The target was a leucine rich repeat variant protein from Bifidobacterium adolescentis.

Target sequence: MDWFTQVEALRRGGMPLADAVYSKERLVRAEAARHPDLTPRQERVLSRDPEPLVRALIAMRPGLDPDLADALSYDPDAHVLRAVAARLDLTDGQRARLARSEDAVVQSLIGRADAAAWLDGLPFAPEPAEGRKGLFR

Starting nanobody, numbered sequentially along the chain: DVQLQESGGGLVQAGGSLRLSCAASGSVLLNGIVGWWRQAPGKEREFVARIIFGFYTELADSVKGRFTISIDSAENTLALQMNRLKPEDTAVYYCFAFLAGKYWGQGTQVTVSS

Every structure and outcome described here came from computation, and no affinity was measured.

## Variant 1: Y56S/K102L

The substitutions Y56S in the binder's CDR2 and K102L in its CDR3 were predicted to destabilize the complex severely. In the starting design, the Y56 ring lay against target P52, L53 and H79, while K102 rested against target F4. The variant could not be placed reliably on the target, so its new contacts were unknown. Serine is too small to cover the surface that a ring covers, which may explain the loss, although K102L could also have contributed. The starting design remained the parent sequence.

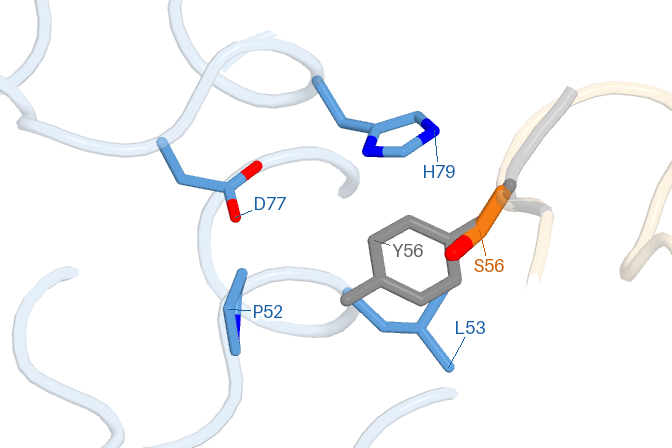
Y56S is overlaid on the parent's pose near target P52, L53, D77 and H79, with the old side chain gray, the new one orange and target residues blue. Throughout, dashed lines are the polar contacts of just the one model drawn; some don't hold up in repeat predictions, and the text doesn't count them.

## Variant 2: R50G/F98W

Combining R50G in CDR2 with F98W in CDR3 left the ranking essentially unchanged. Binder R50 had sat close to another positive charge, target R26, whereas glycine made no consistent contact. F98 had nestled among target W3, F4, V7 and E8, but the larger tryptophan kept only W3. The binder shifted, losing the L99 backbone hydrogen bond to target R11 and the K102 contact with F4. Relief of repulsion may have offset poorer packing, but neither effect was isolated. The parent sequence was kept.

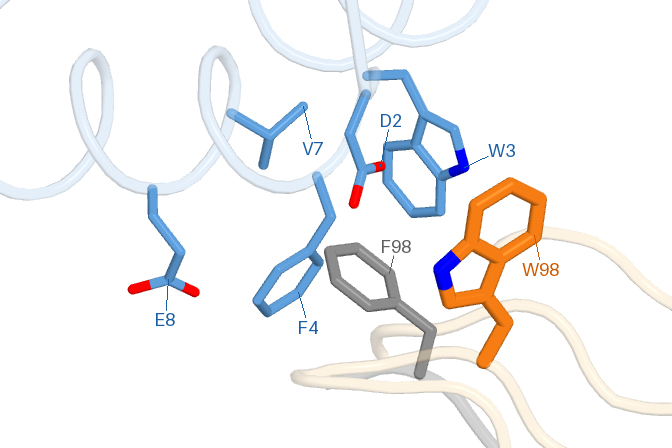
F98W is shown with target D2, W3, F4, V7 and E8.

## Variant 3: F53A/Y56S

Two CDR2 substitutions, F53A and Y56S, gave a variant that ranked far worse than the parent sequence. Binder F53 had contacted target R34 and L57, and Y56 had covered target P52, L53 and H79. With both rings removed, no dependable binding arrangement emerged, and the variant was discarded. Y56S was shared with variant 1, which strengthened the suspicion that position 56 needed a large side chain, but left the cost of F53A unknown.

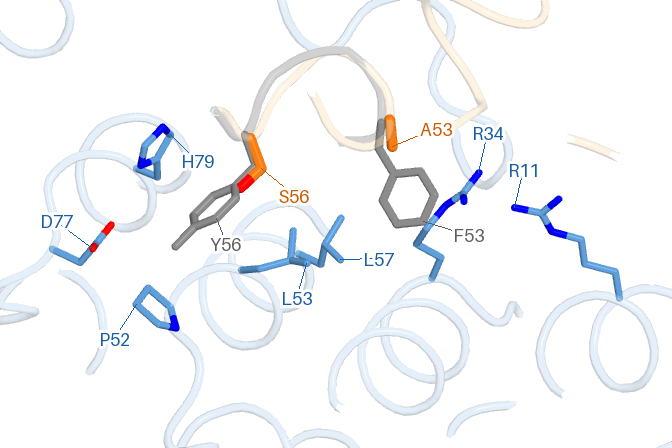
F53A/Y56S is superimposed on the parent's pose beside target R34, P52, L53, L57 and H79.

## Variant 4: Y56F/F98Y

Y56F/F98Y, which removed a hydroxyl group from CDR2 and added one to CDR3, was predicted to stabilize the complex. Binder F56 met the same target residues as the tyrosine had, P52, L53 and H79, suggesting that the ring did the work there. Y98 gave up the contacts with target V7 and E8, but stayed against W3 and F4 and formed a hydrogen bond to the F4 backbone. Either that bond or a more nonpolar ring at position 56 could have helped. This variant became the parent sequence.

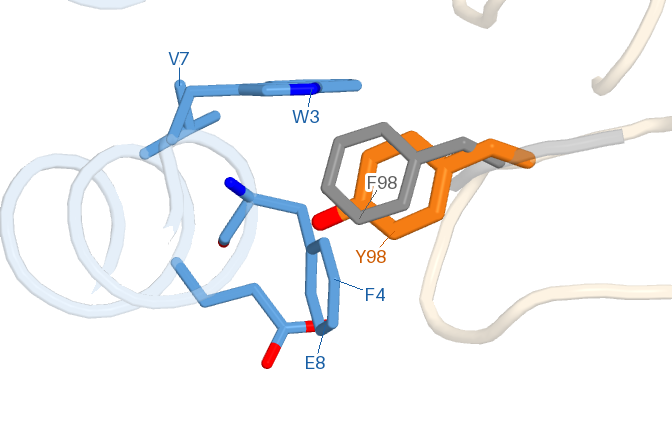
F98Y is shown among target W3, F4, V7 and E8.

## Variant 5: F55L/A100Y

With F55L in CDR2 and A100Y in CDR3, the design ranked much worse. Binder F55 had occupied a broad, mostly hydrophobic patch formed by target L53, A56, L57, M60, H79 and L122. Leucine reached only M60 and F124, and the binder moved on the target. Y100 merely grazed target E8 and R11, adding little to alanine's marginal contact with E8. The likelier explanation was that leucine, although hydrophobic, lacked the flat surface needed to span the patch. Neither substitution was kept.

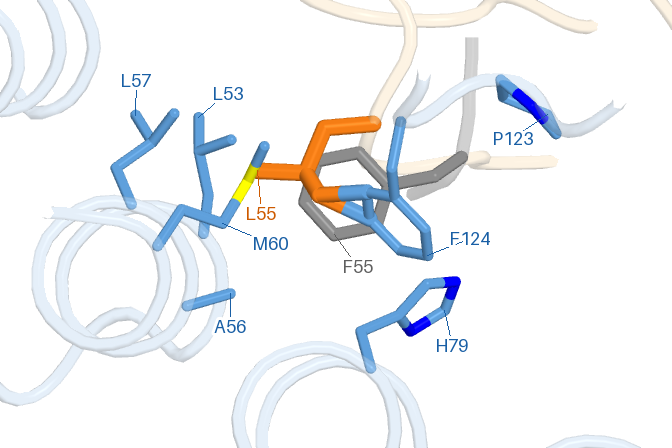
F55L is shown with target L53, A56, L57, M60, H79, P123 and F124.

## Variant 6: N31Q/Y98F

N31Q in CDR1, together with the reversion Y98F, was predicted to destabilize the complex. Binder N31 had rested against target P123, while the longer glutamine only brushed target R34. F98 recovered contacts with target V7 and E8 but, lacking a hydroxyl, could not make the hydrogen bond to the F4 backbone. This was consistent with a useful polar interaction at position 98, although the lost P123 contact offered another explanation. The parent sequence stayed as it was.

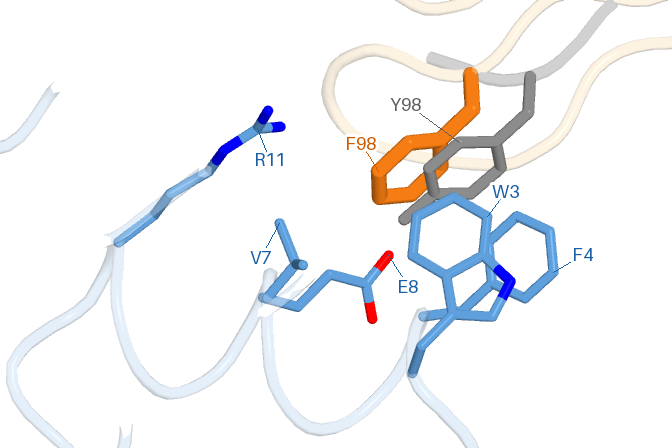
Y98F is shown beside target W3, F4, V7, E8 and R11.

## Variant 7: E58D/A100G

A large predicted destabilization followed E58D in CDR2 and A100G in CDR3. Binder E58 had formed a salt bridge with target R26, whereas A100 had scarcely reached target E8. The variant yielded no trustworthy model of the complex and was dropped. Aspartate keeps glutamate's charge but is one methylene shorter, so it may have failed to reach R26. Glycine could also have made CDR3 more flexible.

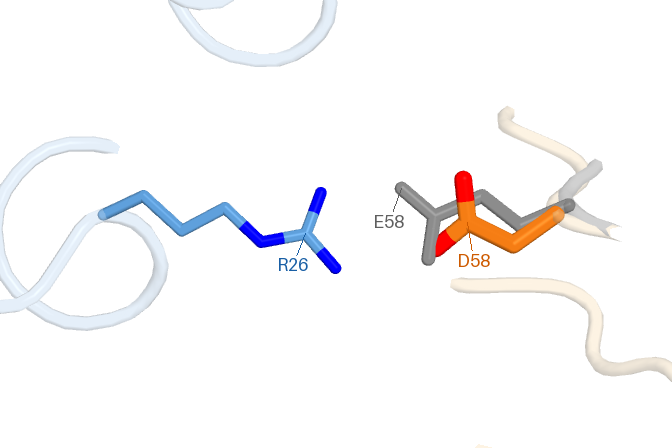
E58D is overlaid on the parent's pose next to target R26.

## Variant 8: I33V/F53H

The variant carrying I33V in CDR1 and F53H in CDR2 ranked about level with the parent sequence. Binder I33 had leaned on target W3 and L27, but the smaller valine kept only a faint contact with W3. H53 preserved the packing against target R34 and L57 and added a hydrogen bond to R34. Binder N31 left target P123 and formed hydrogen bonds to R11 and R34. New polar interactions may have balanced the lost hydrophobic contact, and the variant was not adopted.

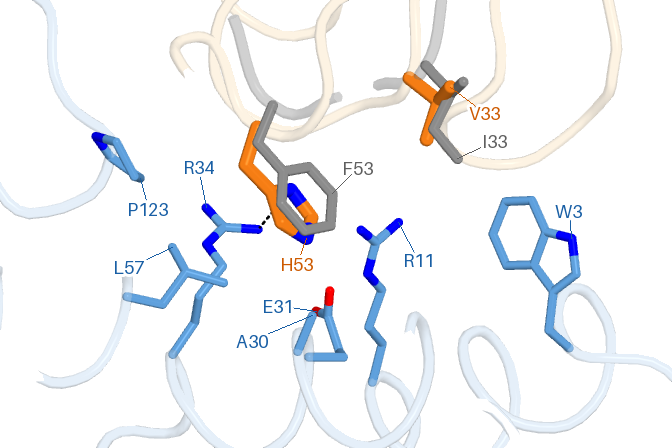
I33V/F53H is shown with target W3, R11, R34, L57 and P123.

## Variant 9: L30R/A100R

Introducing arginines in CDR1 and CDR3, as L30R/A100R, was predicted to stabilize the complex. Binder L30 had only skimmed target G121 and P123, whereas R30 lay against G121. R100, like the alanine before it, hardly contacted target E8. Elsewhere, binder Y98 gained a hydrogen bond to E8, and N31 lost its contact with P123. Long, positive side chains may have suited these sites near the acidic target residues D120 and E8, but the modest contact changes did not show which arginine mattered. Both were carried into the new parent sequence.

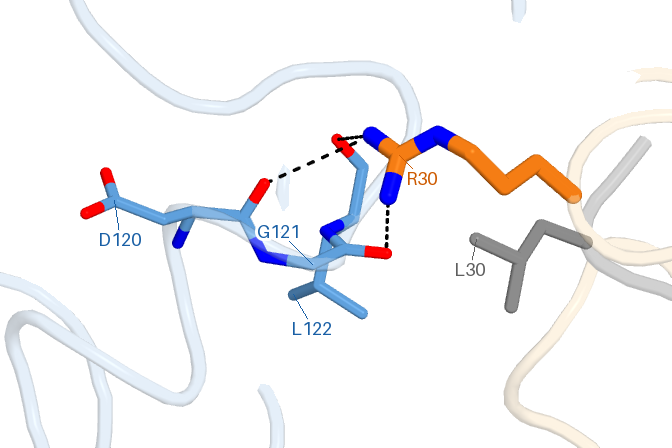
L30R is shown beside target D120, G121 and L122.

## Variant 10: Y98D/R100P

The CDR3 pair Y98D/R100P ranked worse than the parent sequence. Binder Y98 had lain against target W3 and F4 and hydrogen-bonded to E8, while aspartate retained just a slight contact with W3. P100 settled against F4, but the backbone hydrogen bond from binder L99 to target R11 disappeared. Proline restricts the backbone and may have reshaped the loop, leaving the loss of the tyrosine contacts uncompensated. The pair was not retained.

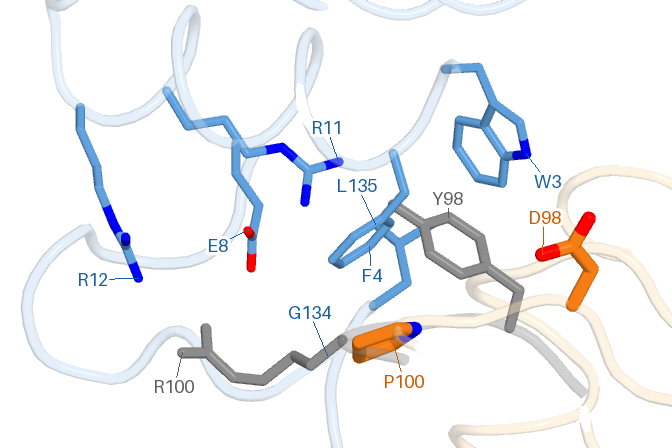
Y98D/R100P is shown near target W3, F4, E8, R11 and R12.

## Variant 11: N31Q/Y98D

Pairing N31Q with Y98D was predicted to stabilize the complex. Binder residue 31 traded one marginal contact for another, from target R34 to W3. D98 both touched and hydrogen-bonded to target W3, despite lying near the like charge of target D2. Binder F53 exchanged R34 for W3, F55 gained P123, and L99 gained F4 while losing its backbone hydrogen bond to R11.

Each substitution had already appeared in a variant that ranked worse, so their effects seemed to depend on context. Here arginine rather than proline occupied position 100, and the gain may have come from the wider repacking. This variant became the parent sequence.

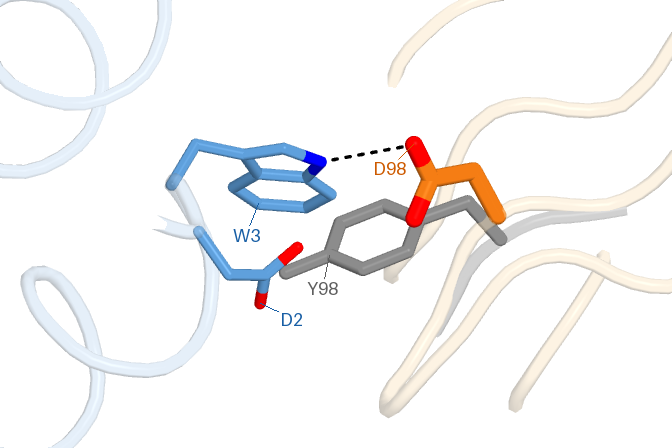
Y98D is shown beside target D2 and W3, with the previous binder superimposed on the new pose.

## Variant 12: F55L/E58Q

F55L/E58Q, both in CDR2, ranked far below the parent sequence. Binder F55 had spanned target L53, A56, L57, M60, L122 and P123. E58 had paired with target R26, although it also lay near the negative E51. The variant had no reliably predicted position on the target and was set aside. Leucine again offered less surface, and neutral glutamine could not form a salt bridge. Either loss might have sufficed, as both positions had been altered in earlier variants that fared very poorly.

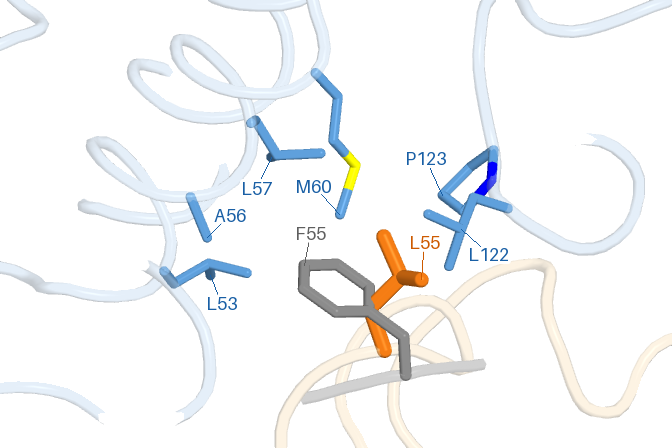
F55L is overlaid on the parent's pose among target L53, A56, L57, M60, L122 and P123.

## Variant 13: R50T/T57V

The CDR2 substitutions R50T and T57V were predicted to destabilize the complex. T50 made no lasting target contact, which removed the apparent repulsion between binder R50 and target R26. Binder T57 had hydrogen-bonded to target H79 through both backbone and side chain; valine, similar in shape but lacking the hydroxyl, kept only the backbone bond. Binder D98 also no longer lay near target D2. Since the ranking fell despite fewer like charges in proximity, the threonine hydroxyl was plausibly valuable, though R50 may have had a structural role. The parent sequence was unchanged.

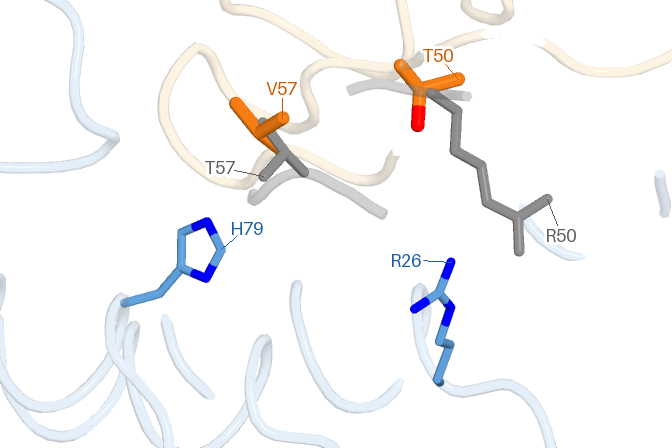
R50T/T57V is shown with target R26 and H79.

## Variant 14: F53W/R100N

F53W/R100N made no appreciable difference to the predicted stability. Binder F53 had contacted target W3, L27, A30 and L57; tryptophan kept A30 and L57 but reached E31 and R34 in place of the others. R100, which in this parent formed a salt bridge with target E8, gave way to an asparagine that preserved only the contact with F4. Binder L99 lost F4, and D98 moved away from target D2. Gains and losses may have cancelled, and the parent sequence was retained.

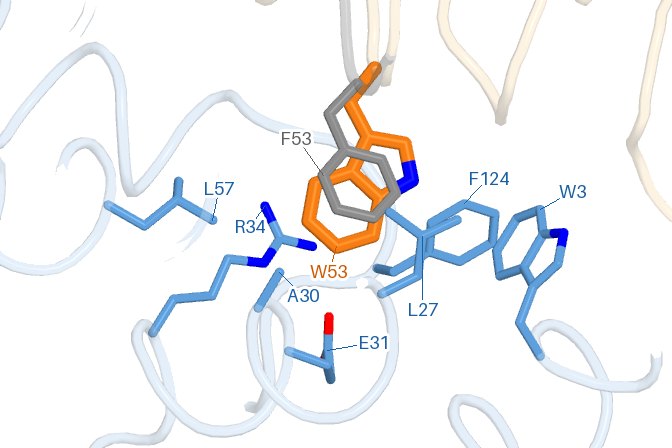
F53W is shown among target W3, L27, A30, E31, R34 and L57.

## Variant 15: F56K/D98E

F56K in CDR2 with D98E in CDR3 was predicted to destabilize the complex strongly. Binder K56 still lay along target P52, L53 and H79 and gained a salt bridge with E51, but it also approached the positive R26. E98 stayed against target W3 and avoided D2, yet lost the hydrogen bond to W3. Binder F55 exchanged target L57 and P123 for H79, and I52 gained L27. A flexible, charged chain was probably a poor replacement for the ring, although the contacts alone did not account for so large a drop. The variant was not kept.

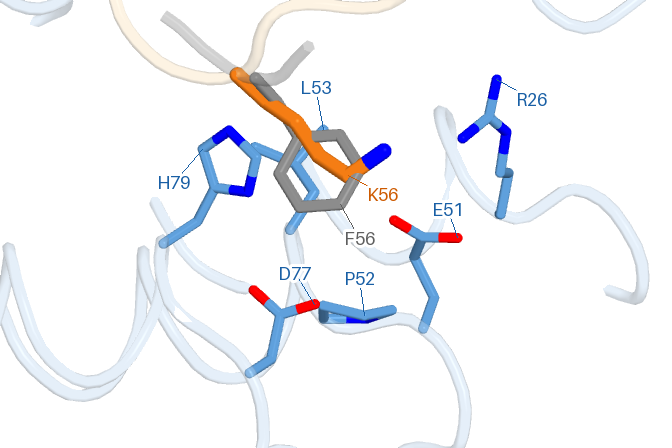
F56K is shown with target R26, E51, P52, L53 and H79.

## The resulting design and the target's preferences

The best design was variant 11, which differed from the start by L30R/N31Q/Y56F/F98D/A100R. It ranked far better than the starting nanobody, and its interface was predicted with confidence.

Final sequence: DVQLQESGGGLVQAGGSLRLSCAASGSVLRQGIVGWWRQAPGKEREFVARIIFGFFTELADSVKGRFTISIDSAENTLALQMNRLKPEDTAVYYCFADLRGKYWGQGTQVTVSS

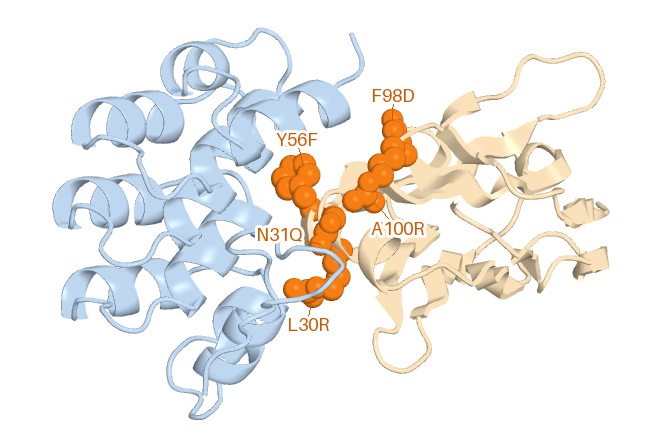
The final complex is shown with the target pale blue, the binder pale orange and the side chains that differ from the start as orange spheres.

Because substitutions were always made in pairs, the preference at any one position remained an inference. The predictions favored an aromatic core in the binder's CDR2: phenylalanine at 55 on the hydrophobic patch around target L53, A56, L57 and M60, and phenylalanine or tyrosine at 56 against target P52, L53 and H79. Binder position 53 appeared more tolerant, accepting phenylalanine, histidine or tryptophan beside target L57. Next to this core, the favored residues were T57, hydrogen-bonded to target H79, and E58, with the charge and reach to pair with target R26.

Around the core, the best design placed binder I33 against target W3 and L27, and R30 in a hydrogen bond with the backbone of target G121. In CDR3, the predictions favored a hydrogen-bonding side chain at 98 near target W3, with tyrosine or aspartate serving according to context. L99 and R100 covered target F4, and R100 paired with E8, although a variant with asparagine there ranked similarly.

The predictions argued against leucine at binder position 55, serine or lysine at 56, valine at 57, and a shortened or neutral side chain at 58. Variants with glycine, proline or tyrosine at 100 also ranked worse, though their partner substitutions may have been responsible. Removing the like charge at binder R50 brought no net gain in either pairing, so the predictions favored preserving the ring packing and polar anchors of CDR2 over eliminating every apparent repulsion.